# Fitting a nanobody to a DUF4313 domain-containing protein

This site on the DUF4313 domain-containing protein poses a mixed chemical problem. Its largely helical surface puts methionine, tyrosine and valine alongside several glutamates, so a binder has to cover greasy side chains while leaving the charges either solvated or paired.

Target: MNQEEVVLCGSSAYTKKYYLNPDFQKIPQGIQDELKLMCVLYTEDVGGTLTLKFDEDGDLVFETAADEGDLLYDEIGSVLKMKQLQNTKQELLESLEMYYKVMHQLDA

Starting nanobody: QLQLVESGGGLVQAGGSLRLSCTASGSTKVSGWFRQGPGKEREFVAVITLRGGKPYYVDSVKGRFTISRDNAKNTLYLQMNSLKSEDTAVYYCAAISLVNPKAAYWGKGTRVTVSS

This is the structural model for those sequences.
């Protein structure tokens, strides 16, 4: 991982797989379960891939992508559904940002 | 200006209980407990969400510890029951700045020692 961004988790509709960065295995299982459900349901609904990363400021960002040749991927629709997801899961995401900043001492 | 004050730590026999508290001043909202045991990395214990008040716990404390917050006093609590020797650690309270919401703060901690 580059030190500027830290991958938290990701899901792919192409491989049908979910990934959680092993460095985050000690977060509460309830949070791990919600992350998995959120990511898997998004890529099952939208297609493509979804990756959650912490940026250099410790803020959680969503990155979506489509494989080369996926002409059916609706880039605009995927962004709209991603924003809807961010709004409905706002408190979960804020808790993850706090966890990350405390554990990496970004604001101390 | 900004201060977080943890209290309630001490020496307790295994199976006993302690209640930790943390009060923050300034424009912050207390929301989480972390701990660091001897020779170990800091680890998550519990968090309570800012608005909805939903608690999350690490599995090792689930069912034994309860996090709660008194918004009027800006005070966070951790009720620790059925304490085990592995709960021995310095416990830290964490808060989020309401003026700068991306900033997080934590105190100097309160020591909890659980004897066999």
């Amino acid at each position: 991982m580059n030190q500027e961004e830290v991958v938290l988790c990701g899901s792919s509709a192409y491989t049908k797989k979910y990934y959680l960065n092993p460095d985050f295995q000690k977060i509460p299982q309830g949070i791990q379960d919600e992350l998995k459900l959120m990511c898997v349901l998004y890529t099952e609904d939208v297609g493509g891939t979804l990756t959650l990363k912490f940026d250099e400021d410790g803020d959680l960002v969503f990155e979506t992508a489509a494989d080369e040749g996926d002409l059916l991927y609706d880039e605009i629709g995927s962004v709209l559904k991603m924003k809807q997801l961010q709004n409905t899961k706002q408190e979960l995401l804020e808790s993850l940002e706090m966890y990350y900043k405390v554990m990496h001492q970004l604001d101390a | 200006q900004l201060q977080l004050v943890e209290s309630g730590g001490g020496l307790v026999q295994a199976g006993g209980s302690l209640r930790l508290s943390c009060t923050a001043s300034g424009s912050t909202k207390v929301s989480g407990w972390f701990r660091q045991g001897p020779g170990k990395e800091r680890e998550f214990v519990a968090v309570i969400t800012l608005r909805g008040g939903k608690p999350y716990y690490v599995d090792s404390v689930k069912g034994r510890f309860t996090i709660s917050r008194d918004n009027a006093k800006n005070t966070l609590y951790l009720q620790m029951n059925s304490l085990k020797s592995e709960d021995t650690a310095v416990y830290y309270c964490a808060a989020i700045s309401l003026v700068n919401p991306k900033a997080a703060y934590w105190g100097k901690g309160t020591r909890v020692t659980v004897s066999s």

All structures and binding effects here are computed predictions, with no experimental measurements behind them. Numbering is sequential along each chain and follows no antibody scheme. Each variant is made from, and compared with, the best design so far, called the working design.

## 1. R51Y+A103Y

For the R51Y+A103Y variant, we'd expect weaker binding than the starting design's. Binder R51 has a backbone hydrogen bond to target E91 and a salt bridge to E94, while binder A103 only grazes target K101. The variant can't be placed reliably on the target, and neither tyrosine can be blamed alone.

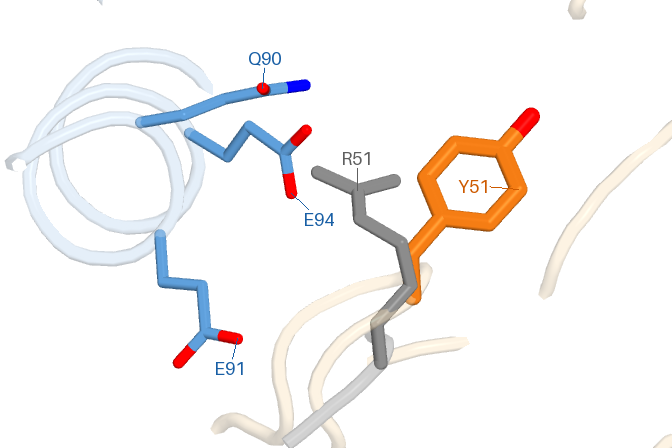
R51Y near target Q90, E91 and E94, with the old side chain gray, the new one orange and target residues blue. Only one of the repeated predictions is pictured each time, with dashes for its possible hydrogen bonds; a bond that most other predictions lack is treated as absent in the text.

## 2. A94L

Bottom line on A94L: poorer predicted binding. Binder A94 just reaches target M98 and V102. Leucine suits such neighbors chemically, so its size may be the trouble, though there is no dependable model of the complex to check.

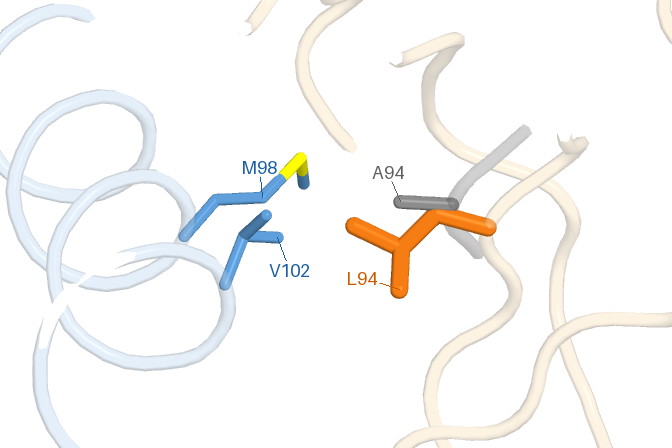
A94L beside target M98 and V102.

## 3. T49K+R51Y

With T49K+R51Y, the modeled complex seems more loosely bound. Binder T49 and R51 both hydrogen-bond to target E91. Lysine could in principle pair with that glutamate, but the new geometry is uncertain and the two effects can't be separated.

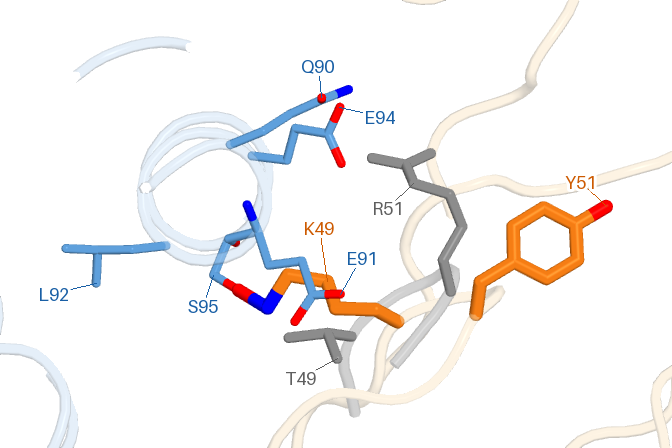
T49K+R51Y near target E91, E94 and S95.

## 4. K102N

Adding K102N to the binder is predicted to weaken binding. Binder K102 hydrogen-bonds to target K101 through its backbone, which asparagine could also do. With no trustworthy placement for the variant, the contacts don't explain the loss.

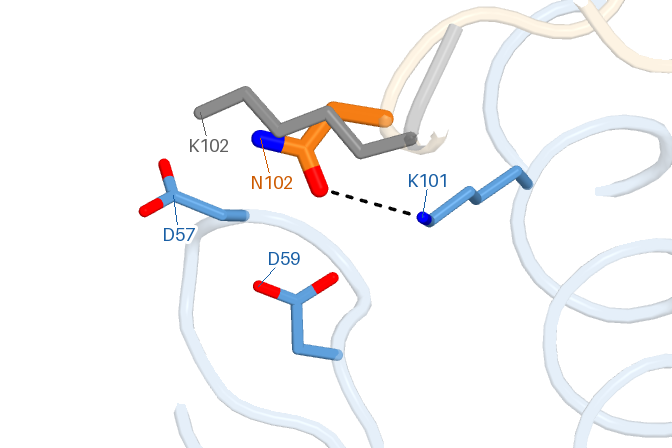
K102N with target D57, D59 and K101.

## 5. K102D+A104D

Modeling suggests that K102D+A104D, versus the working design, greatly loosens binding. Binder K102 has its backbone bond to target K101, and binder A104 brushes target K101 and V102. The new contacts are unresolved. Reversing a charge or putting a carboxylate against valine could each be costly.

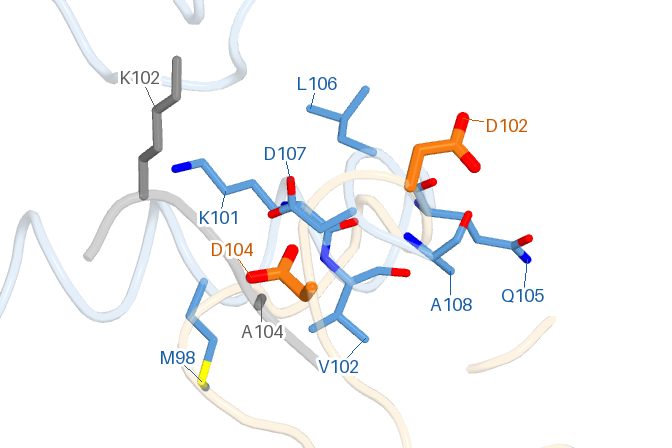
K102D+A104D laid onto the earlier design's pose, near target K101, V102 and D107.

## 6. A104K

For the A104K variant, we'd expect weaker binding, so the starting sequence remains the working design. No clear binding mode emerges. Since the alanine sits at the edge of target K101 and V102, crowding or repulsion between lysines is plausible.

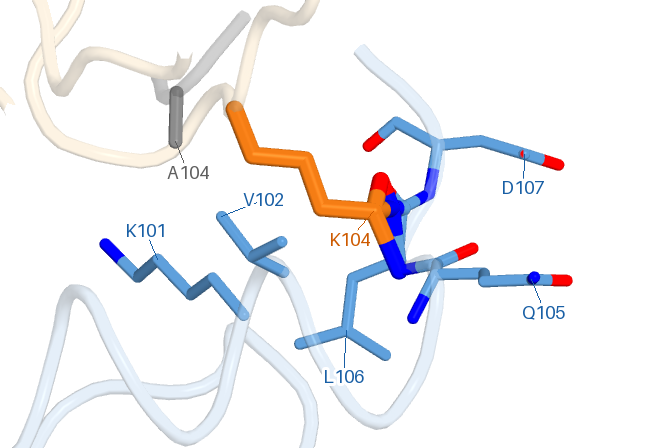
A104K near target K101, V102 and Q105.

## 7. R51P

Bottom line on R51P: greatly improved predicted binding, and a new working design. Proline still rests against target E91 but gives up arginine's backbone hydrogen bond and its salt bridge to target E94. Binder K29 now forms a salt bridge with that glutamate, and binder V30 touches it too. Removing the long arginine may let this neighboring loop settle onto the helix.

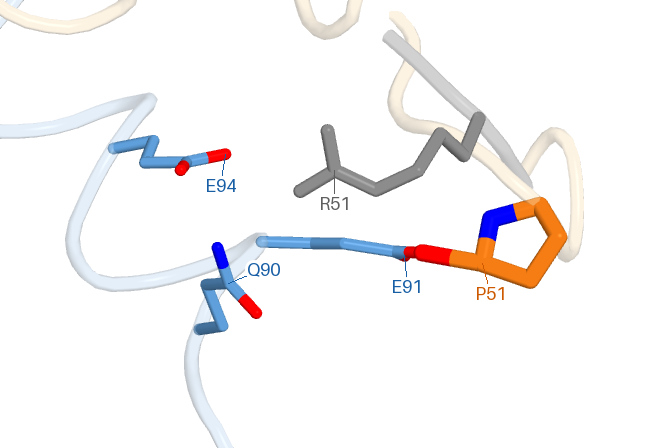
R51P with target Q90, E91 and E94.

## 8. G52D+P55Q

With G52D+P55Q, the modeled complex seems more tightly bound, and both replacements are carried forward. The contacts don't explain why. Binder G52 hardly reaches target E91, D52 puts a like charge near it, and binder position 55 has no lasting target contact before or after. The hydrogen bond from binder T49 to target E91 also disappears, as does the contact of binder W106 with target D107.

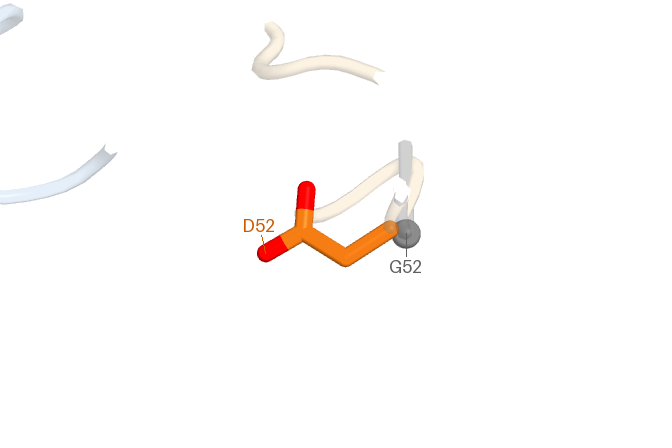
G52D, with no target residue close enough to draw.

## 9. G32Y+A103M

Adding G32Y+A103M is expected to make binding much weaker. Binder G32 and A103 lie just within reach of target M98 and K101, respectively. Both replacements add bulk where there may be little room, but the variant has no reliable placement and either could be responsible.

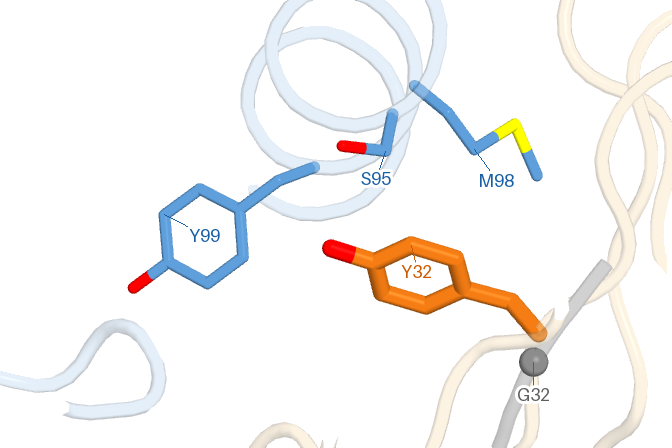
G32Y beside target S95, M98 and Y99.

## 10. T49N

The modeled complex suggests that T49N loosens binding substantially. Asparagine keeps threonine's contact with target E91 and adds hydrogen bonds to that residue's backbone and to target S95. Binder F44 and P51 also gain contact with target I31 and E91, respectively. These gains don't account for the outcome. Perhaps threonine's compact, branched shape matters more than extra hydrogen bonds, which must first repay the cost of displacing water.

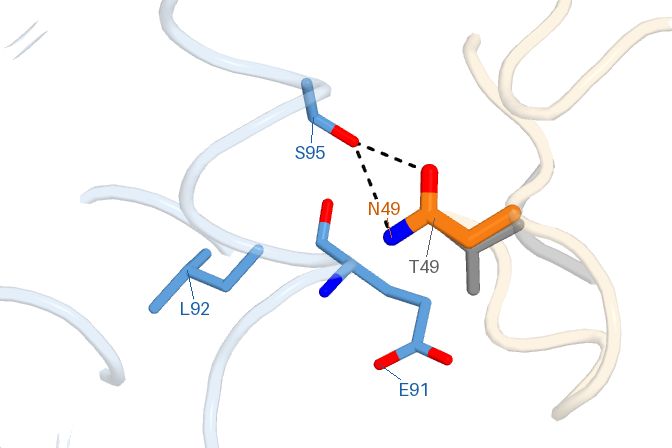
T49N with target E91, L92 and S95.

## 11. P51N

For the P51N variant, we'd expect stronger binding, and it becomes the working design. By this stage binder P51 only skims target E91. N51 lies against that glutamate and hydrogen-bonds to it through the backbone, as binder L50 now does too. Binder V30 gains contact with target E91, and binder F44 with target M98. Unlike proline, asparagine has a backbone NH to donate, so it may restore that bonding without arginine's bulk.

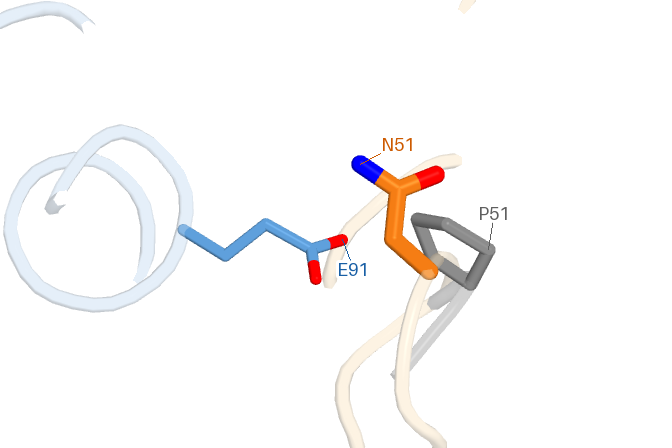
P51N beside target E91.

## 12. K29S

Bottom line on K29S: predicted binding is essentially unaffected, and the working design keeps K29. Serine trades lysine's packing and salt bridge with target E94 for a hydrogen bond, while binder I96 picks up contact with the same glutamate. A neutral polar partner apparently serves about as well here.

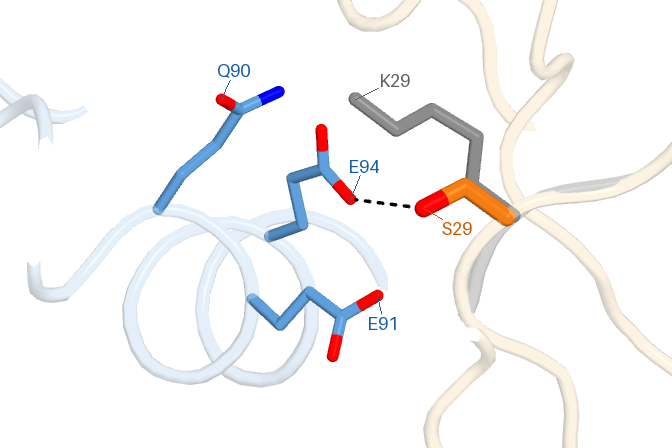
K29S near target Q90, E91 and E94.

## 13. T49P

With T49P, the complex is predicted to be far more loosely bound. Binder T49 sits against target E91, whereas the proline variant finds no convincing position. Proline removes a hydroxyl and a backbone NH and restricts the chain, which might distort the adjoining loop that holds this glutamate.

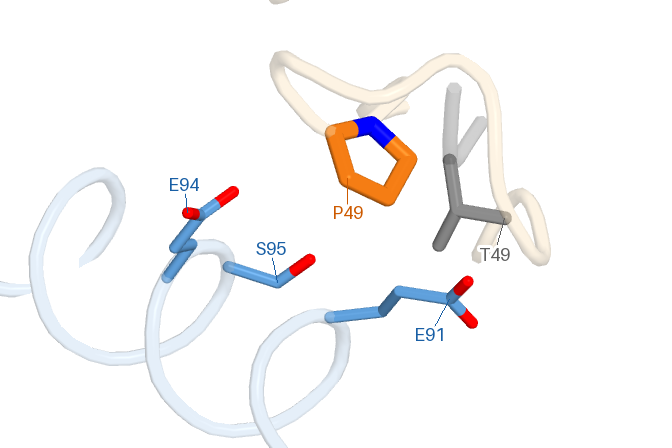
T49P with target E91, E94 and S95.

## 14. A94G+K102P

Adding A94G+K102P should, by the computed result, make binding much weaker. Glycine loses most of alanine's contact with target M98, and proline loses the backbone bond to target K101. Binder F44 and W106 also let go of target M98 and D107, respectively. New contacts from binder F34, N51 and A103 apparently fail to compensate. Either replacement could drive the loss.

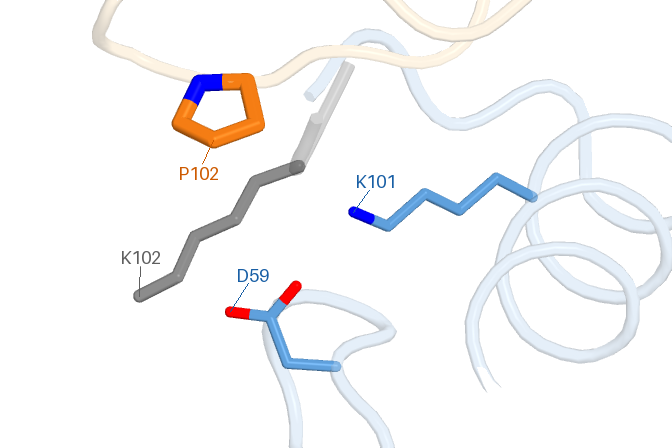
K102P near target D59 and K101.

## 15. V47W+A95V

The modeled complex suggests that V47W+A95V sharply loosens binding. Binder V47 touches target M98, while tryptophan spreads across target I31, S95, M98 and Y99. Binder position 95 stays marginal to target M98 either way.

Binder N51 gains a hydrogen bond to target E91, but binder V30 loses that glutamate and binder F44 loses target I27 and M98. The large ring may displace its neighbors, although A95V could contribute.

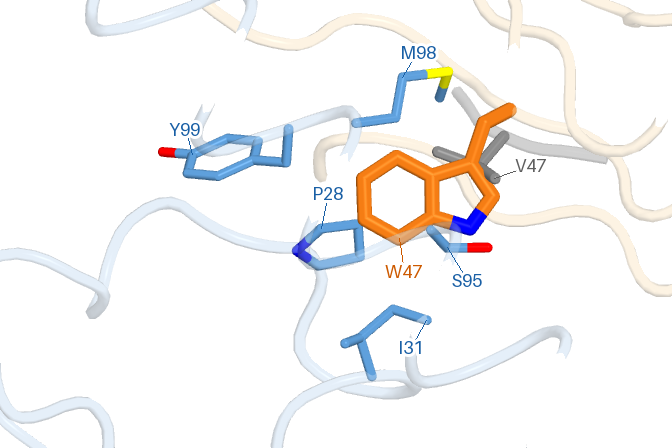
V47W among target I31, S95, M98 and Y99.

## 16. V47A

For the V47A variant, we'd expect much weaker binding than the working design's. Alanine scarcely reaches target M98, and binder V30 and F44 lose the same contacts as in the previous variant. Binder T49, N51 and D52 gain hydrogen bonds to target E91, but these seem a poor substitute for snug nonpolar packing.

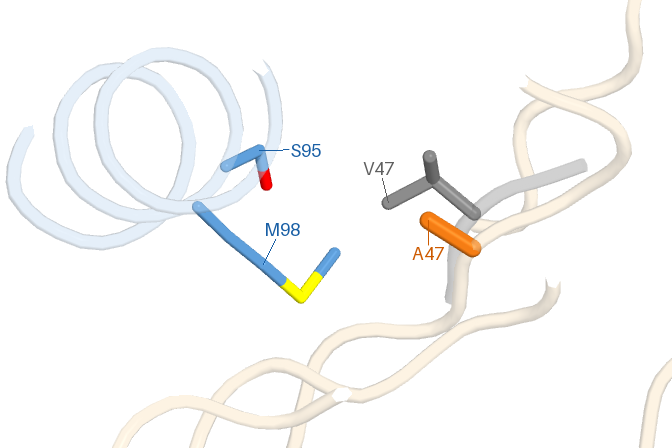
V47A beside target S95 and M98.

## 17. V47N

Bottom line on V47N: far poorer predicted binding, so valine stays. Asparagine exchanges contact with target M98 for a hydrogen bond to target S95. Binder D52 gains contact with target E91, but binder V30 and F44 suffer the same losses again. Asparagine is fairly close to valine in size, which suggests that shape and nonpolar character matter too.

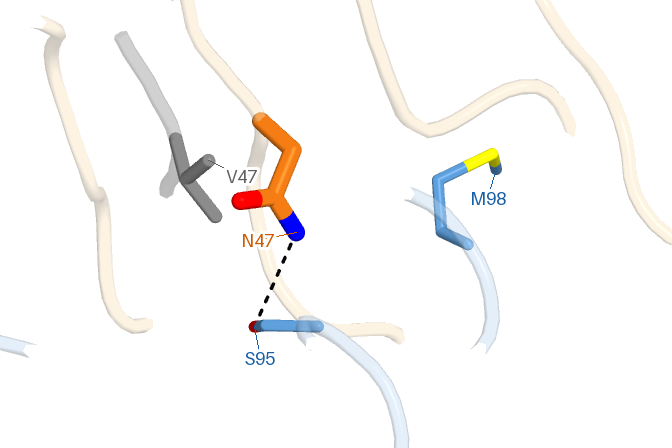
V47N beside target S95 and M98.

## The resulting design

The best design overall is the one from variant 11, carrying R51N+G52D+P55Q relative to the start. Its predicted binding is far stronger than the starting nanobody's, and its interface is modeled with confidence.

Final nanobody: QLQLVESGGGLVQAGGSLRLSCTASGSTKVSGWFRQGPGKEREFVAVITLNDGKQYYVDSVKGRFTISRDNAKNTLYLQMNSLKSEDTAVYYCAAISLVNPKAAYWGKGTRVTVSS

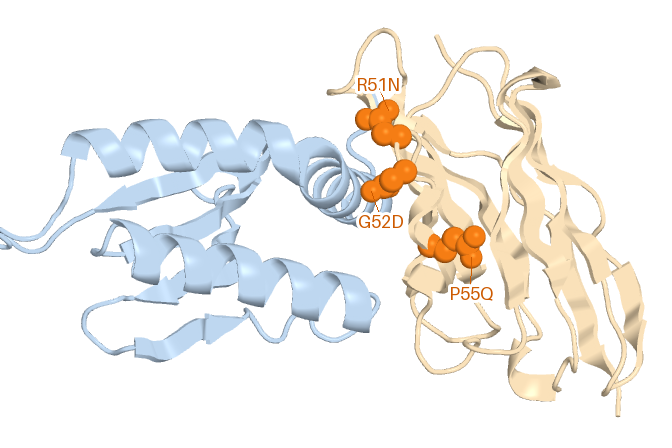
The whole final complex, with the target pale blue, the binder pale orange and side chains that differ from the start as orange spheres.

## What this target wants from a binder

The predictions favor a closely fitted nonpolar surface around target M98, supplied by binder V30, F44, V47, A94 and I96. Valine at 47 and alanine at 94 fare better than every variant that changes them. Around this center, binder F34 covers target Y99, V102 and M103, binder Y56 lies over target P28, I31 and E34, and binder W106 meets the target's C-terminal end. These aromatics are never varied, so their importance is inferred from contacts alone.

At target E91, the models favor threonine at binder position 49 and a modestly sized residue with a free backbone NH at 51, with asparagine the best tried. Binder D52 and Q55 are supported only as a pair. Target E94 accepts either lysine or serine at binder position 29. Near target K101, the preference is to retain binder K102 and a small, uncharged residue at 104.

The predictions argue against proline at binder position 49, extra bulk or a gap beside target M98, and trading nonpolar fit for hydrogen bonds. Several variants gain such bonds and are still predicted to bind much more weakly.